Scientist: The target is a GIY-YIG domain-containing protein from Ureibacillus, possibly just one domain of it: MTSSRKTTKNNKEKNVLIYVGPTVKGLSRYSSFIGGYPEIHNAHKENCPAFTTLFIEPERLIDFEKKLKNPNSVESAFYKNVEKYFSEVK

The starting binder is a nanobody: QVQLQESGGGLVQAGESLRLSCAASGGTSSLNGMGWFRQAPGKEREFVASIDLSNGYQYAMDFVKGRFTISRDNSKNTLYLQMNSLKPEDTAVYYCAARRSKVAFPSEDYFDYWGQGTQVTVSS

Modelled complex:
């Protein structure tokens, strides 16, 4: 029984993610990453899972930024979580 | 086609525990994430916790940190929320939700499928 796994991406695209979290050492806000999550930052994902969620698709940037202005939003909560994490990392 | 059915809600006293379940059926192979949201009377629905089905990473709001644990049973397509040390402010309708999007950020706008909700009431 053959099951078609959709592991191959459309040949016409490179997955681009934009970092929307706070600027931190080695990573500026709005940096673009072709090919998905940048492996150089894998060290943070176990201690700060919120960090990995702040690499989003470009088409969602405007909505994310609008909601970030609301201090009670999940966008603000995750942004602040990442700020706190990096303030404690040396 | 994806259908989500919550269960396990009820009335408990403060300090007690409760386990919510969410059974997923239908084209579940298309899902990349599942999670829990809650809505108290007169308030907007808010994110509680979620799990990315592709890598198992979990995300939770600080207000439940250390008290709630999200988990799943792959063989049954069932998501769980273990809620310990319950407080009256945890009183809400709890919704199971699922997303097809690979974006793990847990805004409710990214979730395509929703259950009907299960009531959790915590008395003081």

How does it sit?

Colleague: The structures and changes in binding here are all computed, not measured. Numbering runs sequentially along each chain, without an antibody scheme. The binder's CDR3 loop sets Phe105 among the target's Thr53, Leu54, Phe64, Val74, Glu75 and Phe78, a largely helical patch. Binder Tyr59 in CDR2, Pro106 in CDR3, and framework residues Phe47 and Met61 cover the neighbouring surface. CDR3 also reaches the target's charged Glu57, Arg60 and Lys67.

Scientist: Explain whether the p.Phe105Asn candidate gains or loses affinity compared with the starting design.

Colleague: It is predicted to lose affinity. Phenylalanine fills the hydrophobic patch around the target's Leu54, Phe64 and Phe78, whereas with asparagine the binder has no reliable placement. A small polar amide probably cannot replace the ring's buried surface.

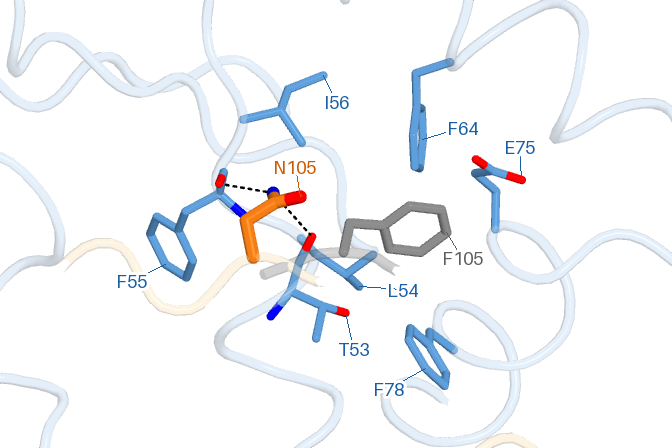
The p.Phe105Asn edit near target Leu54, Phe64 and Phe78, with the old side chain gray, the new one orange and target residues blue. Dashes in these pictures mark polar contacts in a single prediction; the description keeps to bonds found in a majority of the models.

Scientist: Tell me whether p.Tyr57Asp in CDR2, together with p.Phe105Trp, affects binding.

Colleague: It seems to: predicted binding weakens. Binder Tyr57 only grazes the target's Lys45, while Phe105 is well surrounded, and the new pose is uncertain. Tryptophan may be too bulky, but the aspartate could also be responsible.

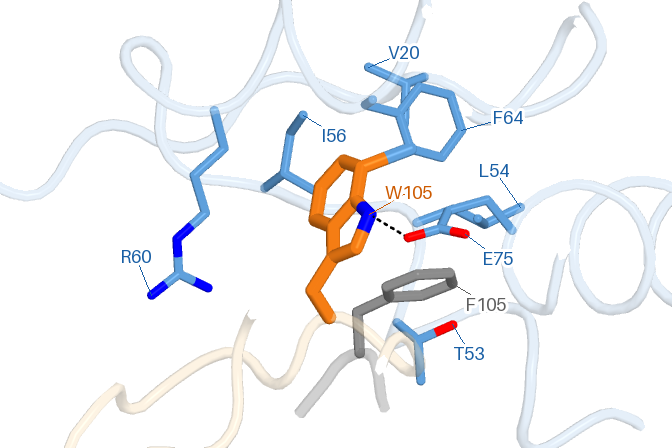
The p.Phe105Trp edit near target Thr53, Leu54 and Phe64.

Scientist: Does p.Ser101Lys in CDR3 bring about stronger binding?

Colleague: No, modelled binding weakens. The serine just brushes the target's Glu57. Lysine might seem a natural partner for that acid, yet no dependable pose emerges. Its length, or repulsion from the target's Arg60, may be the trouble.

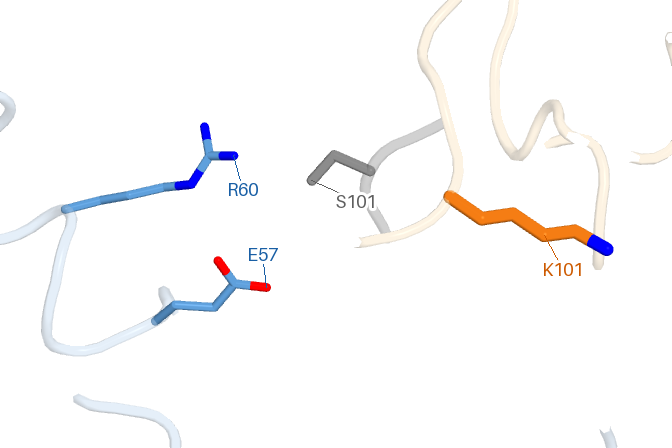
The p.Ser101Lys edit, overlaid on the earlier design's pose, near target Glu57 and Arg60.

Scientist: True or false: p.Tyr57Phe with p.Tyr59Arg makes a weaker binder.

Colleague: True, it is predicted to be weaker, and its placement is unclear. Binder position 57, marginal beside the target's Lys45, loses only a hydroxyl. Position 59 trades a ring resting on the target's Pro49, Thr53 and Phe78 for a flexible, charged chain. That looks more disruptive, though this pair cannot separate them.

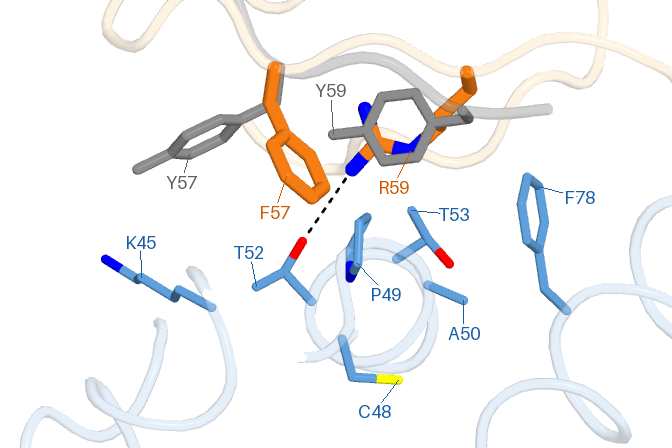
The p.Tyr57Phe and p.Tyr59Arg edits near target Lys45, Pro49, Thr53 and Phe78.

Scientist: Explain whether p.Asp109Glu in CDR3 gains or loses affinity.

Colleague: Neither; predicted affinity is conserved. Both acids form a salt bridge with the target's Lys67 and lie near its like-charged Asp63. The longer glutamate also approaches target Glu75, so its extra reach appears to buy nothing. The starting design stays.

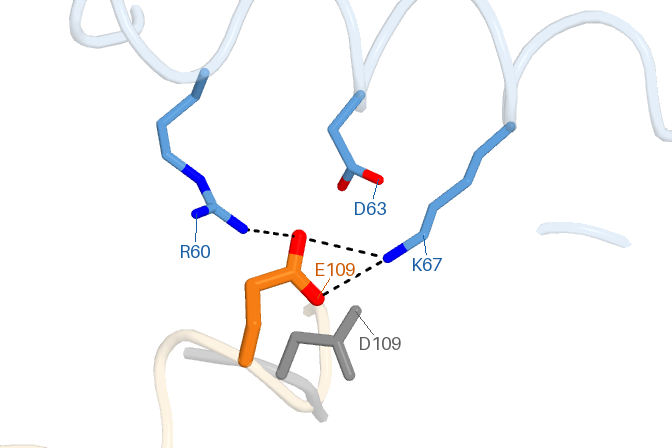
The p.Asp109Glu edit near target Arg60, Asp63 and Lys67.

Scientist: Tell me whether p.Tyr59Arg alone affects binding.

Colleague: It seems to: computed binding weakens. Without the tyrosine against the target's Pro49, Thr53 and Phe78, the binder finds no settled position. Arginine alone is enough to do harm, presumably because this mostly nonpolar surface offers its charge little compensation.

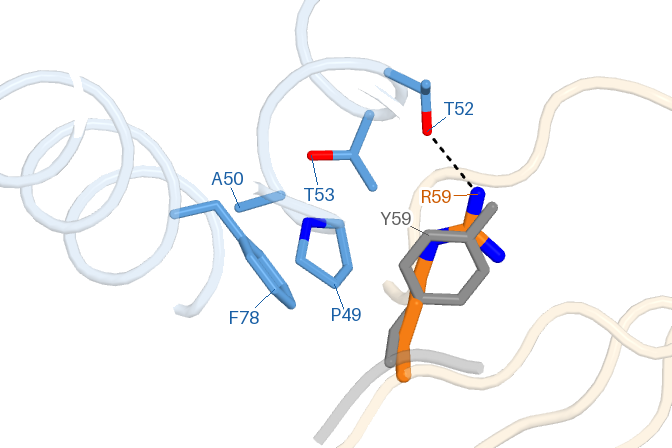
The p.Tyr59Arg edit near target Pro49, Thr53 and Phe78.

Scientist: Does p.Ser107Lys in CDR3 strengthen binding?

Colleague: No, binding is expected to weaken. The serine skims the target's Lys67, Val74 and Glu75, and with lysine the pose is doubtful. A long, positive side chain may crowd this edge or repel that target lysine.

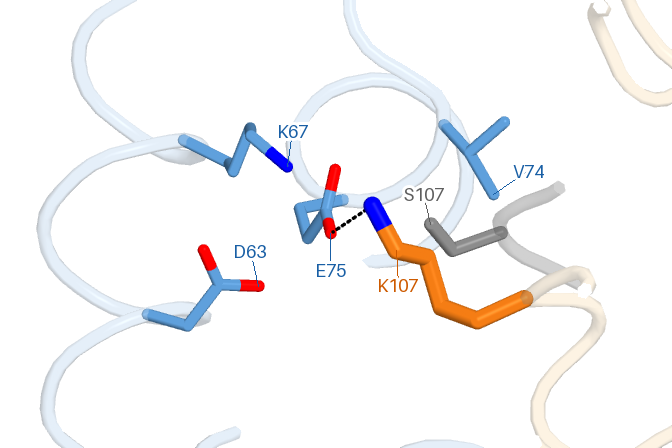
The p.Ser107Lys edit near target Asp63, Lys67, Val74 and Glu75.

Scientist: True or false: combining p.Tyr59Arg and p.Asp109Glu weakens the binder.

Colleague: True, according to the prediction. Neither the packing around the target's Pro49 nor the salt bridge to its Lys67 can be confirmed in so uncertain a pose. Since glutamate alone is neutral and arginine alone is harmful, arginine is the likely cause.

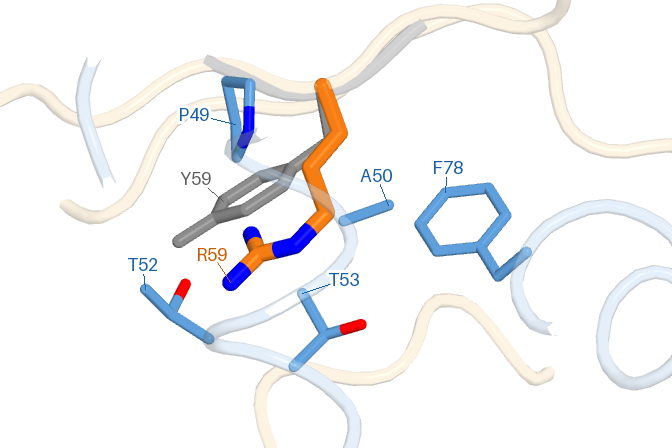
The p.Tyr59Arg edit, overlaid on the earlier design's pose, near target Pro49, Thr53 and Phe78.

Scientist: Explain whether p.Val103Ile in CDR3 gains or loses affinity.

Colleague: Neither; modelled affinity holds steady. Valine lies against the target's Glu57, while isoleucine meets its strand residue Leu17 instead. Elsewhere, binder Tyr57 picks up target Pro49, and binder Phe47 loses target Phe78. These exchanges may cancel, and the edit is not kept.

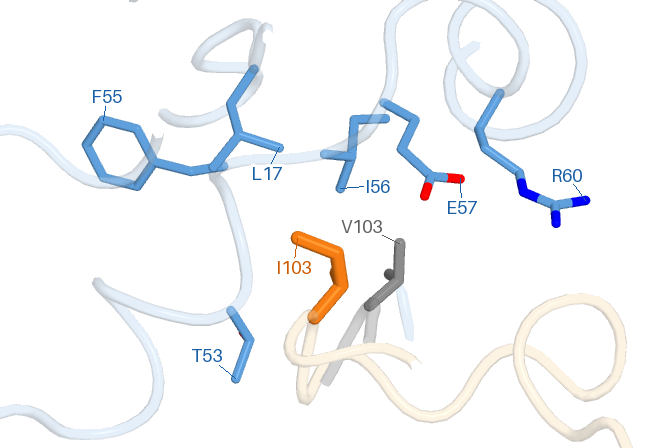
The p.Val103Ile edit near target Leu17, Ile56 and Glu57.

Scientist: Tell me whether p.Tyr59Asp with p.Phe105Ile affects binding.

Colleague: It seems to: predicted binding weakens, with no trustworthy pose. Both original rings touch the target's Thr53 and Phe78. Aspartate brings charge to a mostly nonpolar surface, and isoleucine is hydrophobic but smaller and branched. Either could account for the loss.

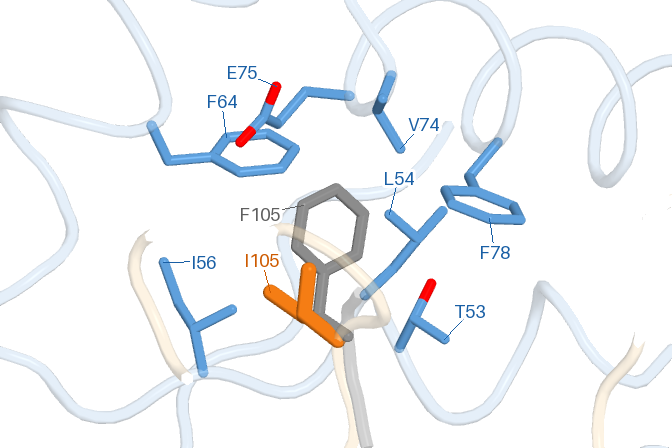
The p.Phe105Ile edit near target Leu54, Phe64, Val74 and Phe78.

Scientist: Does p.Phe105Thr bring about stronger binding?

Colleague: No, computed binding weakens, and the binder's position is again unresolved. Threonine is probably too short and polar to span the target's Leu54, Phe64 and Phe78 as the ring does, echoing the asparagine result.

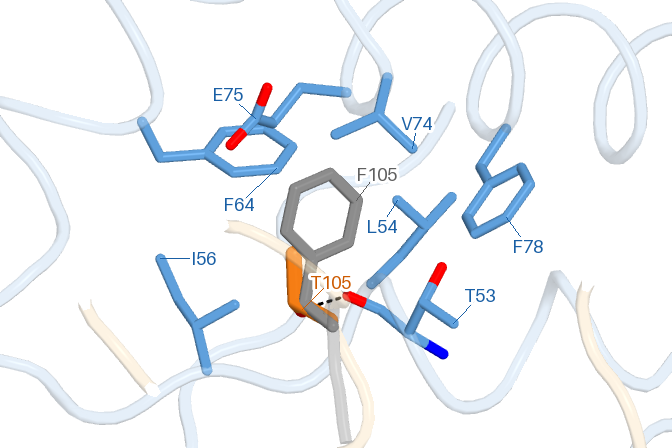
The p.Phe105Thr edit near target Leu54, Phe64 and Phe78.

Scientist: True or false: p.Tyr57Gln makes a weaker binder.

Colleague: False, it is predicted to be stronger. Where tyrosine only grazes the target's Lys45, glutamine settles against its Pro49. A slimmer, flexible side chain may fit this rim better, with its amide free to face water. This becomes the best design so far.

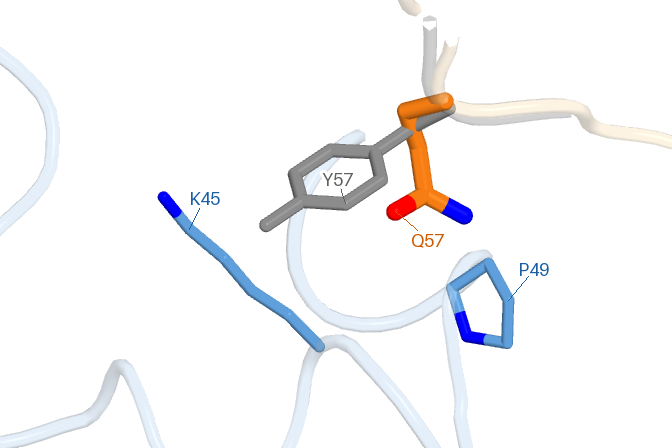
The p.Tyr57Gln edit near target Lys45 and Pro49.

Scientist: Explain whether adding p.Tyr110Gly in CDR3 gains or loses affinity compared with that design.

Colleague: It loses a great deal of predicted affinity. The tyrosine lies against the target's Arg60, and an aromatic face suits arginine's flat, charged group. Glycine removes that surface and may loosen the loop too; no convincing pose remains.

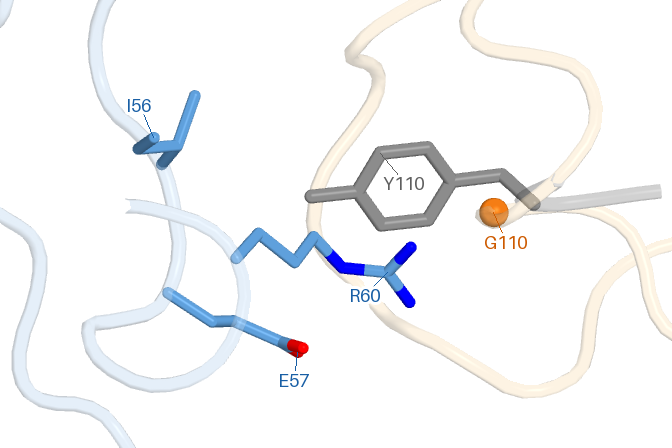
The p.Tyr110Gly edit near target Ile56, Glu57 and Arg60.

Scientist: Tell me whether p.Val103Leu affects binding.

Colleague: It seems to: modelled binding improves. In the current design, valine touches the target's Ile56 and Glu57. Leucine gives up Ile56 but keeps Glu57 while reaching Leu17. Isoleucine reaches Leu17 without Glu57 and brings no gain, so spanning both may matter. Leu103 joins Gln57 in the best design so far.

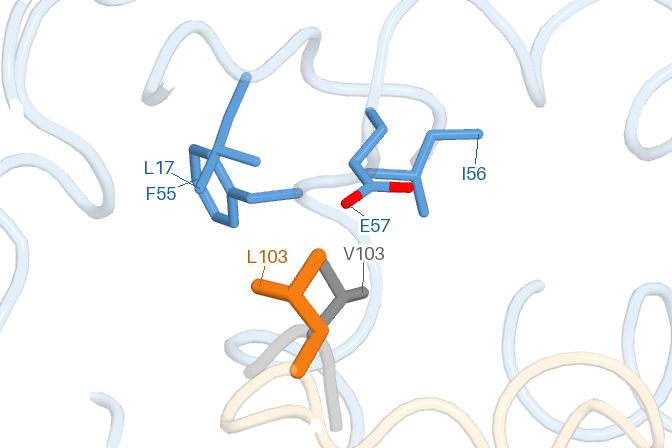
The p.Val103Leu edit near target Leu17, Ile56 and Glu57.

Scientist: Does p.Tyr59Trp bring about stronger binding than that?

Colleague: No, predicted binding weakens sharply, and the placement becomes unreliable. Tryptophan is still aromatic, but its double ring may not fit where tyrosine meets the target's Pro49, Thr53 and Phe78. Shape appears to matter alongside chemistry.

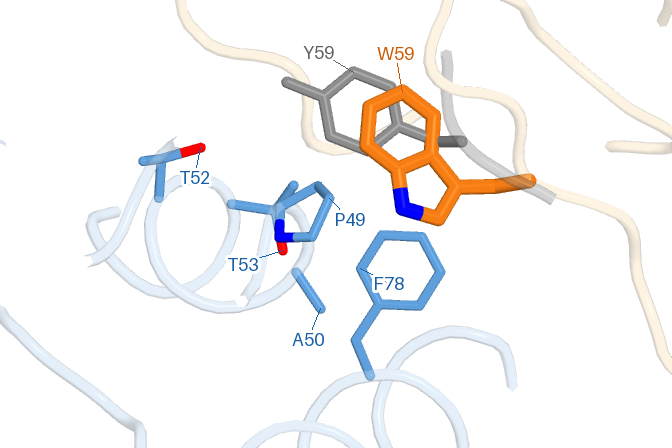
The p.Tyr59Trp edit near target Pro49, Thr53 and Phe78.

Scientist: True or false: p.Ser107His makes a weaker binder.

Colleague: True, it is expected to be far weaker. Serine has no consistent target contact in this design, whereas histidine leans on the target's Arg60 and hydrogen-bonds to its Asp63. Binder Asp109 also escapes that acid's like charge. These favourable-looking changes don't explain the loss, though bulk might distort the loop.

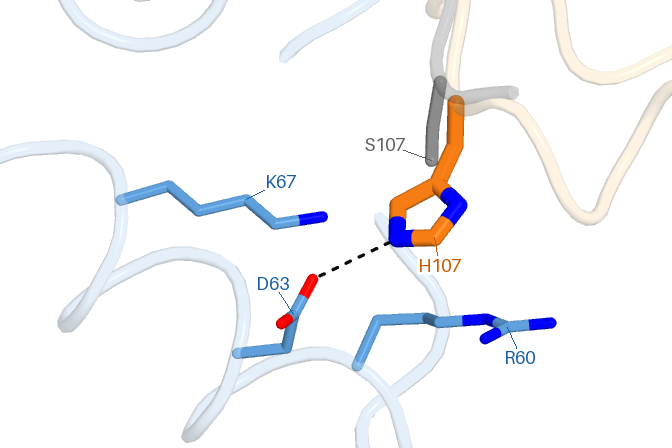
The p.Ser107His edit near target Arg60, Asp63 and Lys67.

Scientist: Explain whether p.Tyr59Asn with p.Ser107Ala gains or loses affinity.

Colleague: It loses affinity in the prediction. Asparagine keeps the target's Pro49 and Phe78 and hydrogen-bonds to its Ala50 backbone, but loses Thr53. Alanine, replacing a serine with no stable contact, just reaches target Arg60. Binder Gln57 gains a hydrogen bond to the target's Lys45 backbone, and binder Asp109 is no longer near target Asp63. The new bonds may not repay the missing ring, but neither edit is isolated.

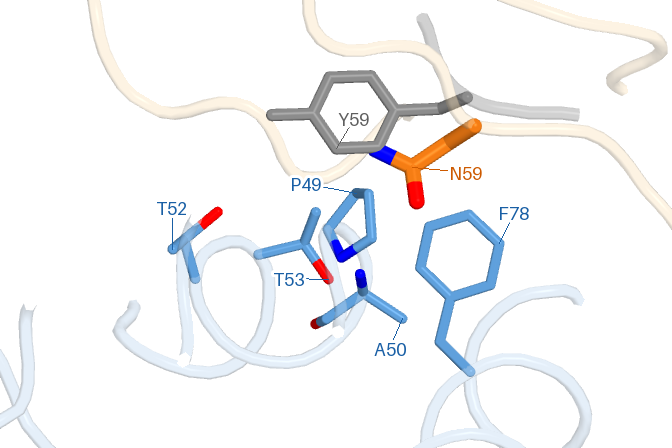
The p.Tyr59Asn edit near target Pro49, Ala50, Thr53 and Phe78.

Scientist: Tell me whether p.Leu103Val with p.Ser107Gly affects binding.

Colleague: It seems to: predicted binding improves, and both edits are kept. The restored valine trades the target's Leu17 for Ile56, retaining Glu57. Glycine lightly touches target Val74, which binder Pro106 releases, and binder Ser101 gains a hydrogen bond to target Glu57. This candidate differs from the earlier p.Tyr57Gln design only by glycine, which suggests that Gly107 supplies the gain, perhaps by letting the loop settle differently.

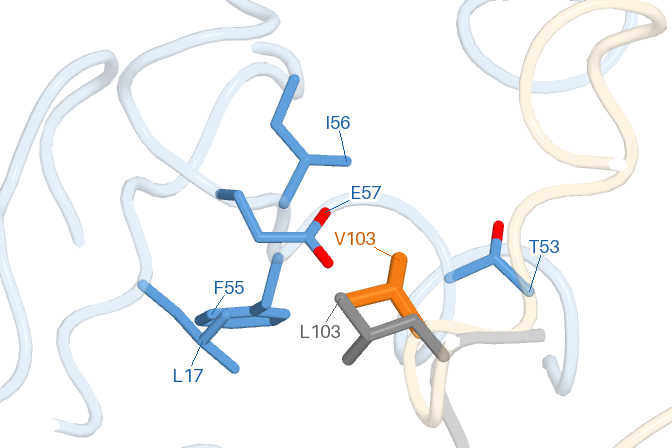
The p.Leu103Val edit near target Leu17, Ile56 and Glu57.

Scientist: Which design is best overall?

Colleague: That last candidate, which differs from the start by p.Tyr57Gln and p.Ser107Gly: QVQLQESGGGLVQAGESLRLSCAASGGTSSLNGMGWFRQAPGKEREFVASIDLSNGQQYAMDFVKGRFTISRDNSKNTLYLQMNSLKPEDTAVYYCAARRSKVAFPGEDYFDYWGQGTQVTVSS

It is predicted to bind far better than the starting design, though confidence in its modelled interface is only moderate.

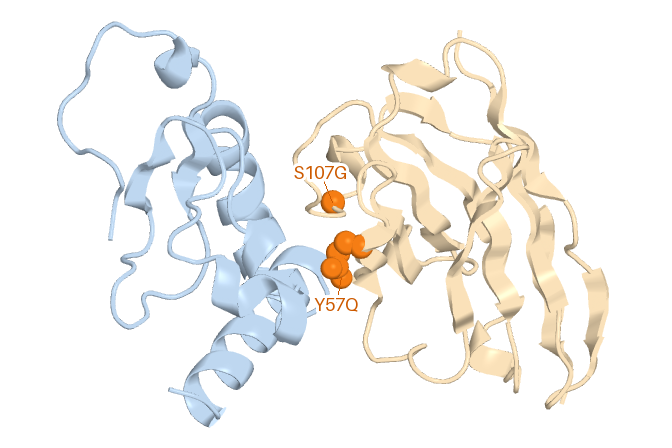
The whole final complex, with the target pale blue, the binder pale orange and side chains that differ from the start as orange spheres.

Scientist: So what does this target want from a binder?

Colleague: The predictions favor keeping the binder's aromatic anchors: Phe105 in the patch around target Leu54, Phe64 and Phe78, Tyr59 against target Pro49, Thr53 and Phe78, and Tyr110 against target Ile56 and Arg60. Binder Phe47, Met61 and Pro106 add nonpolar contacts, but no candidate tests them.

Around that core, they favor glutamine at binder position 57, serine at 101 facing target Glu57, valine or leucine at 103, and glycine at 107. Either acid at 109 can pair with target Lys67. They disfavor small polar residues at 105, arginine or tryptophan at 59, glycine at 110, lysine at 101, and lysine or histidine at 107. An extra hydrogen bond or a nearby opposite charge is no guarantee of better predicted binding.